Biochemist: The target is a DUF4143 domain-containing protein, possibly just one domain of it: MDTGMINALGFSFSKNIGKLMENIVAVELLRQKSGSSSRPGIFYWKDHQHREVDFVIRKGTVVSQLIQVCYDINDPKTRERELKSLIRAKSEMGCSDLLVITWDRESVEEYKGNSIRFVPLWKWLQG

The starting nanobody is: QVQLQESGGGLVQAGGSLRLSCAASERLSSFKAVGWFRQAPGREREFLAQILSSGGAEYYAESVKDRTTISRDNAKNTVYLEMNNLNADDTGIYFCAANRGKGLLTDNDADYWGQGTQVTVSS

Predicted complex (target, then binder):
């Protein structure tokens, strides 16, 4: 068995799972929007330094929630990138509801003075 | 009086790309946001993308984020929309919009609107 091929397939599978998680979250958010009288806006945010937030939820004139979707939040480089982007978006928009949807991590953590919820996708989908 | 002039519309082949331009009669820095909407026949106008003057942050509708890019050229007072992999559902009138006193363009509510430019996607 070619170990190089196995590693390449594993890496591709991990990237694909992260994108699949994002797509699942997008579909669920659109479903919730369709069933809601408020019809919240759902947006993707990116700044000129390529910091990104996967979902920005806007109710009326205010941003009500910022959501990152992350398969492997345990990787320190990935964690720093995801949380730093989330905090930057918070400072621009004034939103205090910071959520990271994960594969399996569940916690509430402080990061640079901000409370951030980590919720597994399966639990987030239950409501 | 603020004027926003769209260009680059027309007939586009399915699977192709569009690049629209919105030339403003003022410096782009005089607006908080400049962006794009579209309206398909019989449908309400929908937000596509915007770019903010401060920091250059970009917002995209989730439905088009993977194939859409907004950009600007401050020297030309122009904002651009590129959209790839077009299909028939992309047919409609594309509007440039800008806010000075209002917030984000995502409320389909803008201080200034362009006339719109028709994009028609053929198979």
């Amino acid at each position: 068995m070619d170990t190089g091929m196995i590693n390449a397939l594993g890496f591709s599978f991990s990237k694909n799972i992260g994108k699949l998680m994002e797509n699942i979250v997008a579909v669920e958010l659109l479903r919730q929007k369709s069933g809601s009288s408020s019809r919240p806006g759902i947006f993707y945010w990116k700044d000129h330094q390529h910091r990104e937030v996967d979902f920005v939820i806007r109710k009326g004139t205010v941003v009500s929630q910022l959501i990152q979707v992350c398969y492997d939040i345990n990787d320190p480089k990935t964690r720093e990138r995801e949380l730093k982007s989330l905090i930057r978006a918070k400072s621009e928009m004034g939103c205090s509801d910071l959520l990271v949807i994960t594969w399996d991590r569940e916690s509430v953590e402080e990061y640079k003075g901000n409370s951030i919820r980590f919720v597994p996708l399966w639990k987030w989908l239950q409501g | 009086q603020v004027q926003l002039q769209e260009s680059g519309g027309g007939l586009v082949q399915a699977g192709g790309s569009l690049r629209l331009s919105c030339a403003a009669s003022e410096r782009l820095s005089s607006f908080k946001a400049v962006g794009w909407f579209r309206q398909a026949p019989g449908r309400e106008r929908e937000f596509l993308a915007q770019i903010l003057s401060s920091g250059g942050a970009e917002y995209y509708a989730e439905s088009v984020k993977d194939r859409t890019t907004i950009s600007r050229d401050n020297a030309k007072n122009t904002v651009y929309l590129e959209m790839n992999n077009l299909n028939a559902d992309d047919t409609g009138i594309y509007f440039c919009a800008a806010n000075r006193g209002k917030g984000l363009l995502t409320d389909n509510d803008a201080d200034y609107w362009g006339q719109g430019t028709q994009v028609t996607v053929s198979s």

Where do they meet?

Structural biologist: Mainly along the target's strand from Ile42 to Asp47. Numbering each chain sequentially, nanobody Glu58 in CDR2 and framework Tyr60 pair backbone to backbone with target Lys46 and Tyr44, while CDR3 reaches target Arg58. All structures and binding effects here come from calculation rather than experiment.

Biochemist: What does a round of G55L, G56D and A57T in CDR2 do?

Structural biologist: It is predicted to destabilize the complex. Thr57 gains a hydrogen bond to target Glu92, but Leu55 gives up glycine's backbone hydrogen bond to target His48, which may outweigh that gain. The starting design remains the current lead.

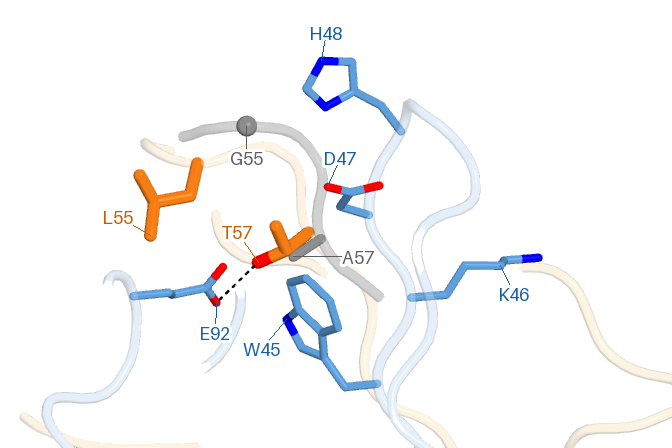
A57T and G55L near target Trp45, His48 and Glu92, with old side chains gray, new ones orange and target residues blue. Only one of the repeated predictions is pictured each time, with dashes for its possible hydrogen bonds; only those that persist from model to model count as bonds in the text.

Biochemist: And G55D, Y59H and L104R?

Structural biologist: The calculation strongly disfavors them. No reliable pose emerges, so the cause is uncertain, though Arg104 would put a positive charge where leucine lay against target Arg58.

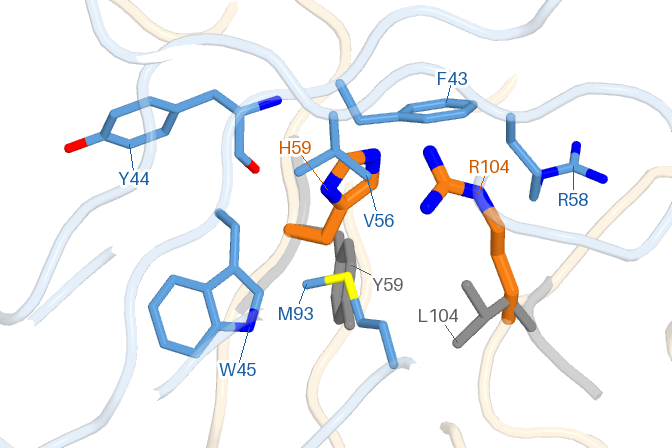
L104R and Y59H, overlaid on the earlier pose, near target Trp45, Arg58 and Met93.

Biochemist: What about Y59L alone?

Structural biologist: That mutation is predicted to stabilize the complex and gives the current lead. Tyrosine rested on target Trp45 and Met93; leucine keeps Trp45 and trades Met93 for Phe43 and Val56. Its branched, nonpolar side chain probably fits this hydrophobic strand surface better.

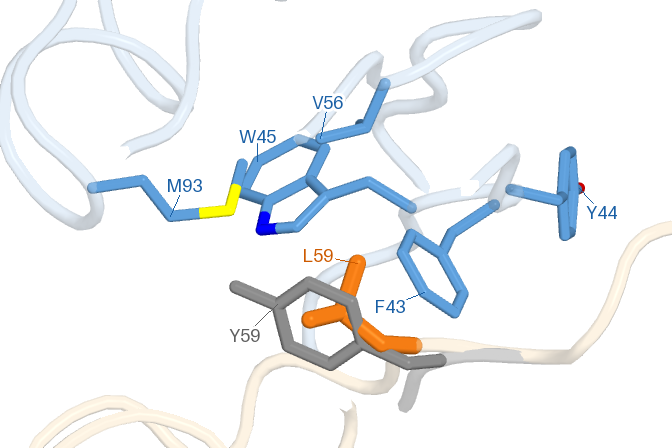
Y59L beside target Phe43, Trp45, Val56 and Met93.

Biochemist: How do L52Y, L59Y and D107P compare?

Structural biologist: They are heavily disfavored. The contacts don't explain it: Tyr52 leans on target Glu92, Tyr59 keeps leucine's partners and adds Met93, and Pro107 loses only a glancing touch on target Arg58.

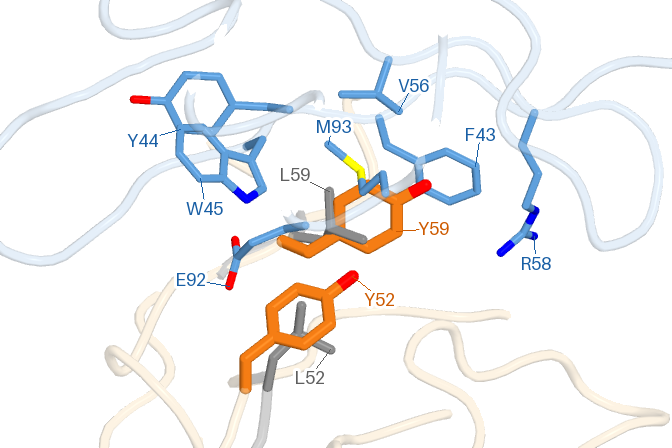
L59Y and L52Y near target Phe43, Trp45, Val56 and Glu92.

Biochemist: Suppose CDR2 takes G55T, A57L and L59F.

Structural biologist: Expect a large destabilization, with no dependable pose to inspect. Each replacement is bulkier, so crowding against the target strand is plausible but unconfirmed.

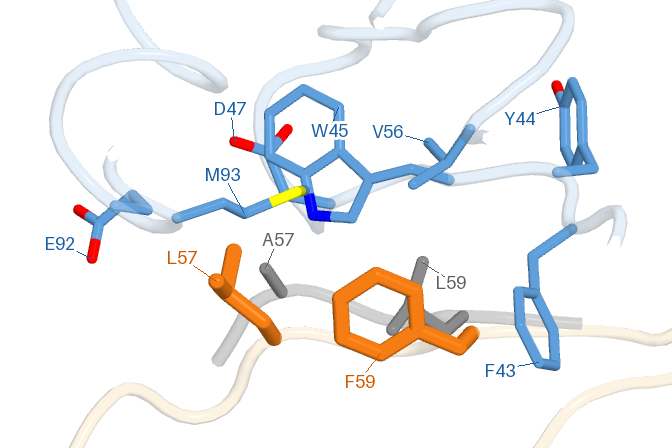
L59F and A57L near target Phe43, Trp45 and Asp47.

Biochemist: What happens with A57S and L104F?

Structural biologist: The calculation favors the pair, and both enter the current lead. Ser57 keeps alanine's packing on target Trp45 and Asp47, adding a hydrogen bond to Glu92. In CDR3, Leu104 only grazed target Val63, whereas the broader phenylalanine covers Arg58, Val63 and Met93. Nanobody Leu52 also settles against Glu92. Either mutation could be responsible.

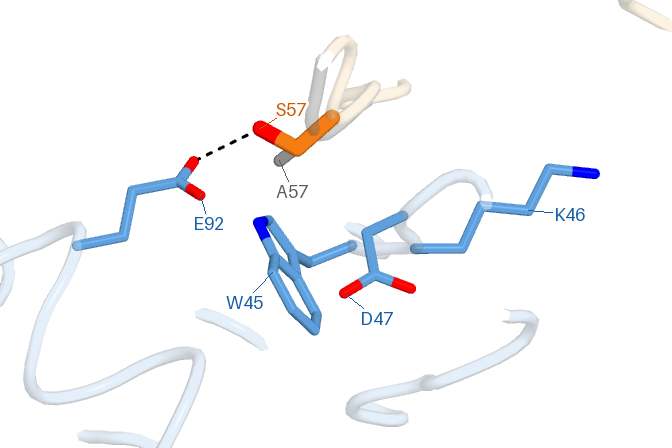
A57S beside target Trp45, Asp47 and Glu92.

Biochemist: And L59V, F104L and L105S?

Structural biologist: Together they are predicted to destabilize the complex greatly. Of leucine's target partners, the shorter Val59 retains only Phe43, and Leu104 merely brushes Arg58. Both hydrophobic patches lose cover, the likely cause.

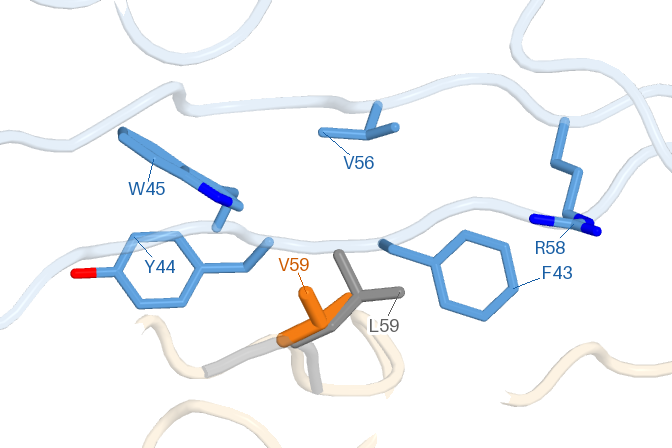
L59V near target Phe43, Trp45 and Val56.

Biochemist: What does G55K do by itself?

Structural biologist: Predicted stability is essentially unchanged, so the current lead keeps glycine. Lys55 preserves the backbone bond to target His48, suggesting glycine isn't essential there. However, its charge sits near the similarly positive target Arg88, and nanobody Glu58 loses packing on target Lys46.

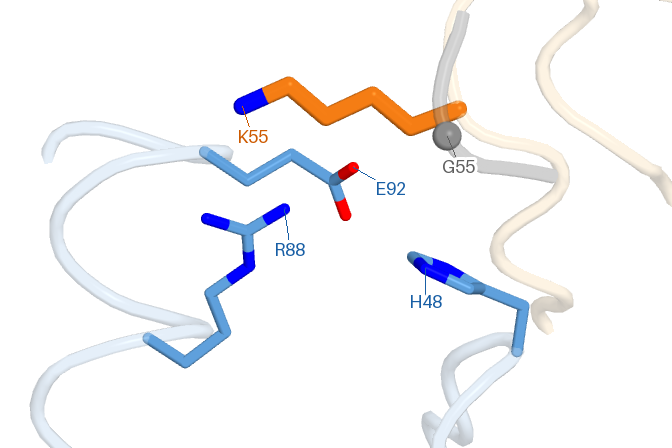
G55K near target His48, Arg88 and Glu92.

Biochemist: And L52A, also in CDR2?

Structural biologist: The calculation neither favors nor disfavors it, and leucine stays. Alanine scarcely reaches target Glu92, so leucine's packing against that charged side chain apparently contributes little.

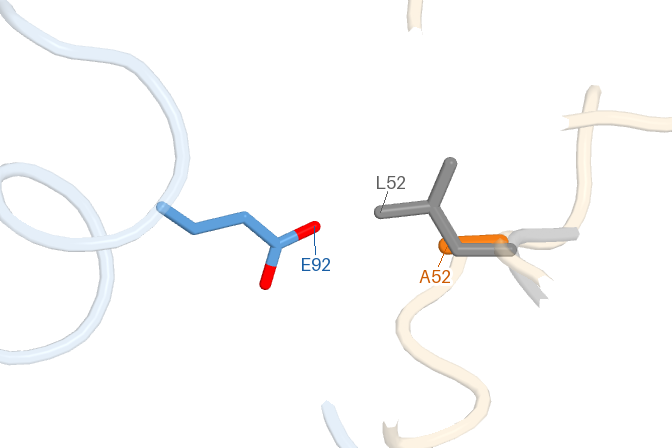
L52A beside target Glu92.

Biochemist: How does CDR3 fare with G103L, N108K and D109T?

Structural biologist: This round is predicted to stabilize the complex, and all three join the current lead. Gly103 had no lasting contact, but leucine lies against Glu92 and Met93 on a target helix. Position 108 still makes no steady contact, and 109 still just skims target Thr61. Leucine's nonpolar packing is the visible gain, though the charge changes could also matter.

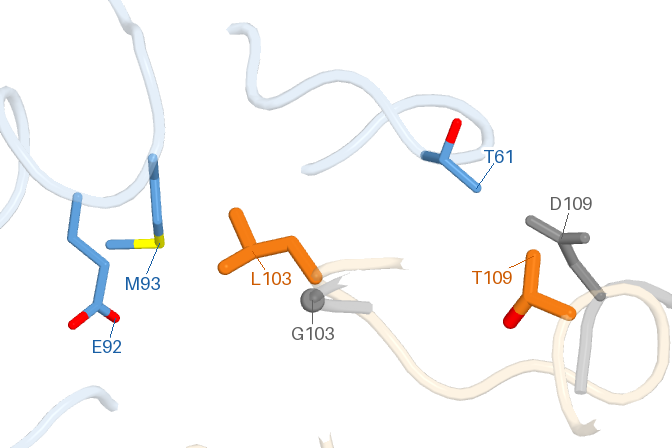
G103L and D109T near target Thr61, Glu92 and Met93.

Biochemist: What about L59Y with L105A?

Structural biologist: That combination is strongly disfavored. Tyr59 hydrogen-bonds to target Glu92 but abandons Phe43 and Val56. Nanobody Leu103 comes off target Met93, and Phe104 exchanges its packing on Arg58 and Val63 for a backbone bond to Arg58. The new polar contacts seem poor compensation for lost packing.

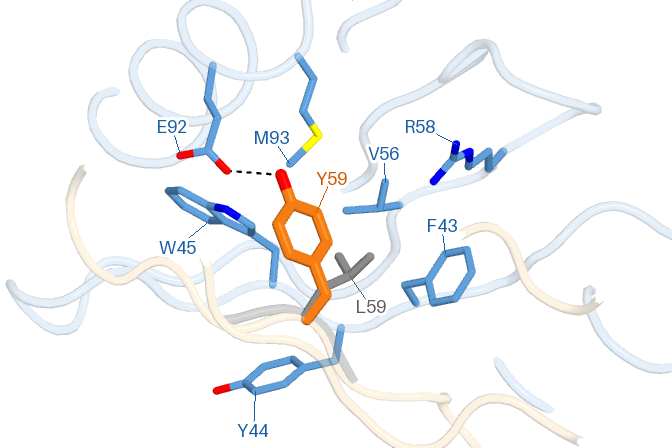
L59Y near target Phe43, Trp45, Val56 and Glu92.

Biochemist: And G55Y, F104L and L105M?

Structural biologist: They are predicted to destabilize the complex. Tyr55 rests on target Arg88 and Glu92 but loses the His48 bond. Leu104 holds target Arg58 without reaching Val63 or Met93, and framework Asp66 loses a salt bridge to target Lys19. Any of these losses might contribute.

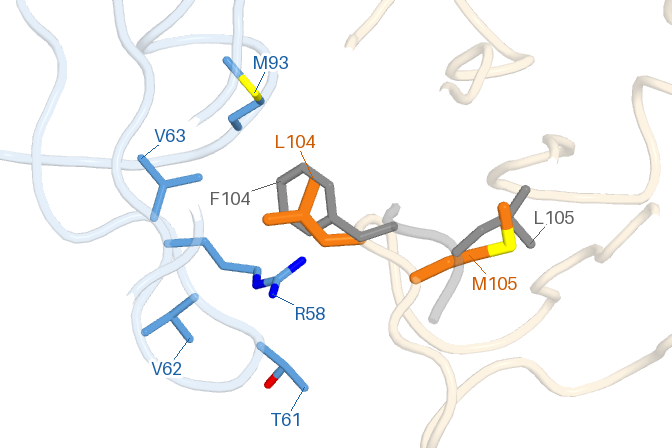
F104L and L105M near target Arg58, Val63 and Met93.

Biochemist: What follows from S57N and L105F?

Structural biologist: A large predicted destabilization. Asn57 hydrogen-bonds to target Trp45 and Glu92, and Phe105 gains a backbone bond to Arg58. Yet position 57 leaves target Asp47, Leu52 leaves Glu92, and Leu103 leaves Met93. The larger side chains may displace their neighbors.

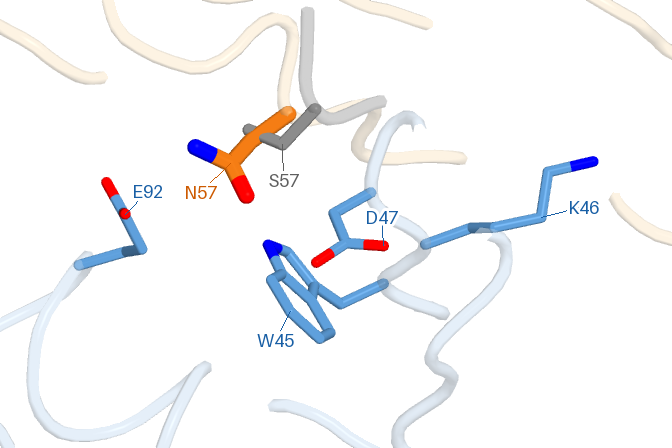
S57N beside target Trp45, Asp47 and Glu92.

Biochemist: How about E58D, L59M and T106F?

Structural biologist: The calculation disfavors them by a wide margin. Asp58 keeps the backbone pairing with target Lys46 but loses the salt bridge and packing, probably because it is shorter. Met59 swaps target Val56 for Met93. Phe106 finds target Val62 and Val63, but Leu103 slips off Met93, Phe104 slips off Arg58, and the bridge to target Lys19 breaks.

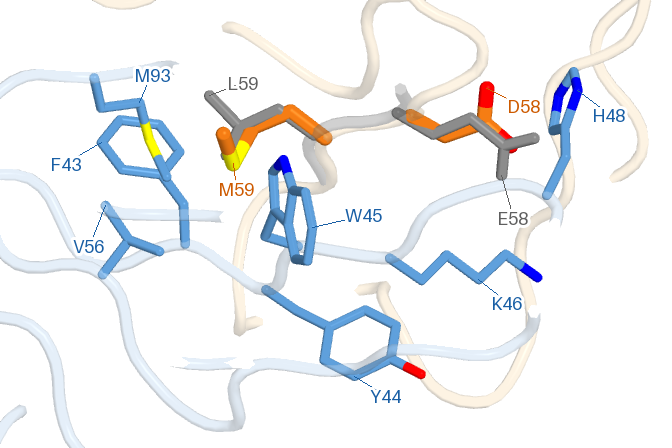
L59M and E58D near target Trp45, Lys46, Val56 and Met93.

Biochemist: And G55Q, G56P and S57L?

Structural biologist: These are predicted to destabilize the complex substantially. Pro56 takes over backbone bonding to target His48 from position 55, but Leu57 lacks serine's hydroxyl for Glu92 and loses Asp47. Nanobody Leu59 also comes away from target Phe43, suggesting that the altered loop sits less well.

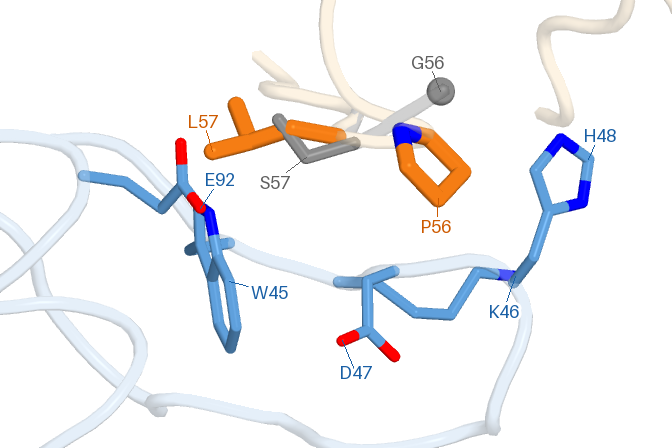
S57L and G56P near target Trp45, Asp47, His48 and Glu92.

Biochemist: Which design is best overall?

Structural biologist: The one carrying A57S, Y59L, G103L, L104F, N108K and D109T. The calculation favors it strongly over the start and is confident in its interface.

Its sequence is: QVQLQESGGGLVQAGGSLRLSCAASERLSSFKAVGWFRQAPGREREFLAQILSSGGSELYAESVKDRTTISRDNAKNTVYLEMNNLNADDTGIYFCAANRGKLFLTDKTADYWGQGTQVTVSS

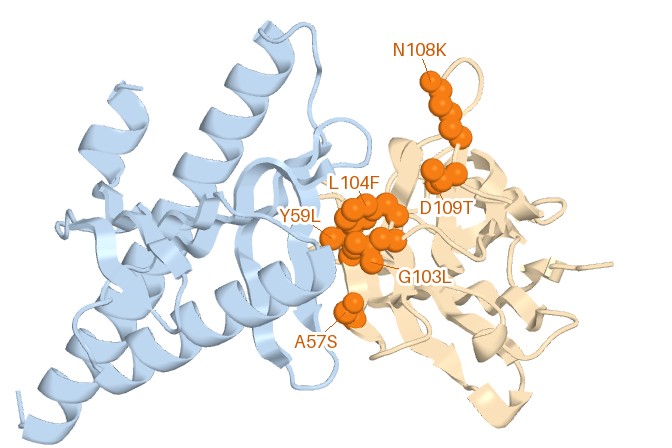
The whole final complex, with the target pale blue, the nanobody pale orange and side chains that differ from the start as orange spheres.

Biochemist: So what does this target want from a binder?

Structural biologist: The predictions favor backbone pairing along its strand, with nanobody Glu58, Tyr60 and Glu62 meeting target Lys46, Tyr44 and Ile42, plus a backbone bond from position 55 to His48. Glutamate at 58 supplies a salt bridge to Lys46, as Asp66 does to Lys19.

Leucine at 59, covering target Phe43, Trp45 and Val56, is the best-supported choice, having been favored as a lone mutation. Grouped mutations also point to a small hydrogen-bonding serine at 57 for target Glu92, and to hydrophobic Leu103 and aromatic Phe104 around target Met93, with Phe104 extending over Arg58 and Val63.

The predictions argue against replacing Leu59, shortening Glu58 or Phe104, or adding bulk at 57, although those warnings rest mostly on combined mutations. Above all, they discourage gaining hydrogen bonds at the expense of hydrophobic packing.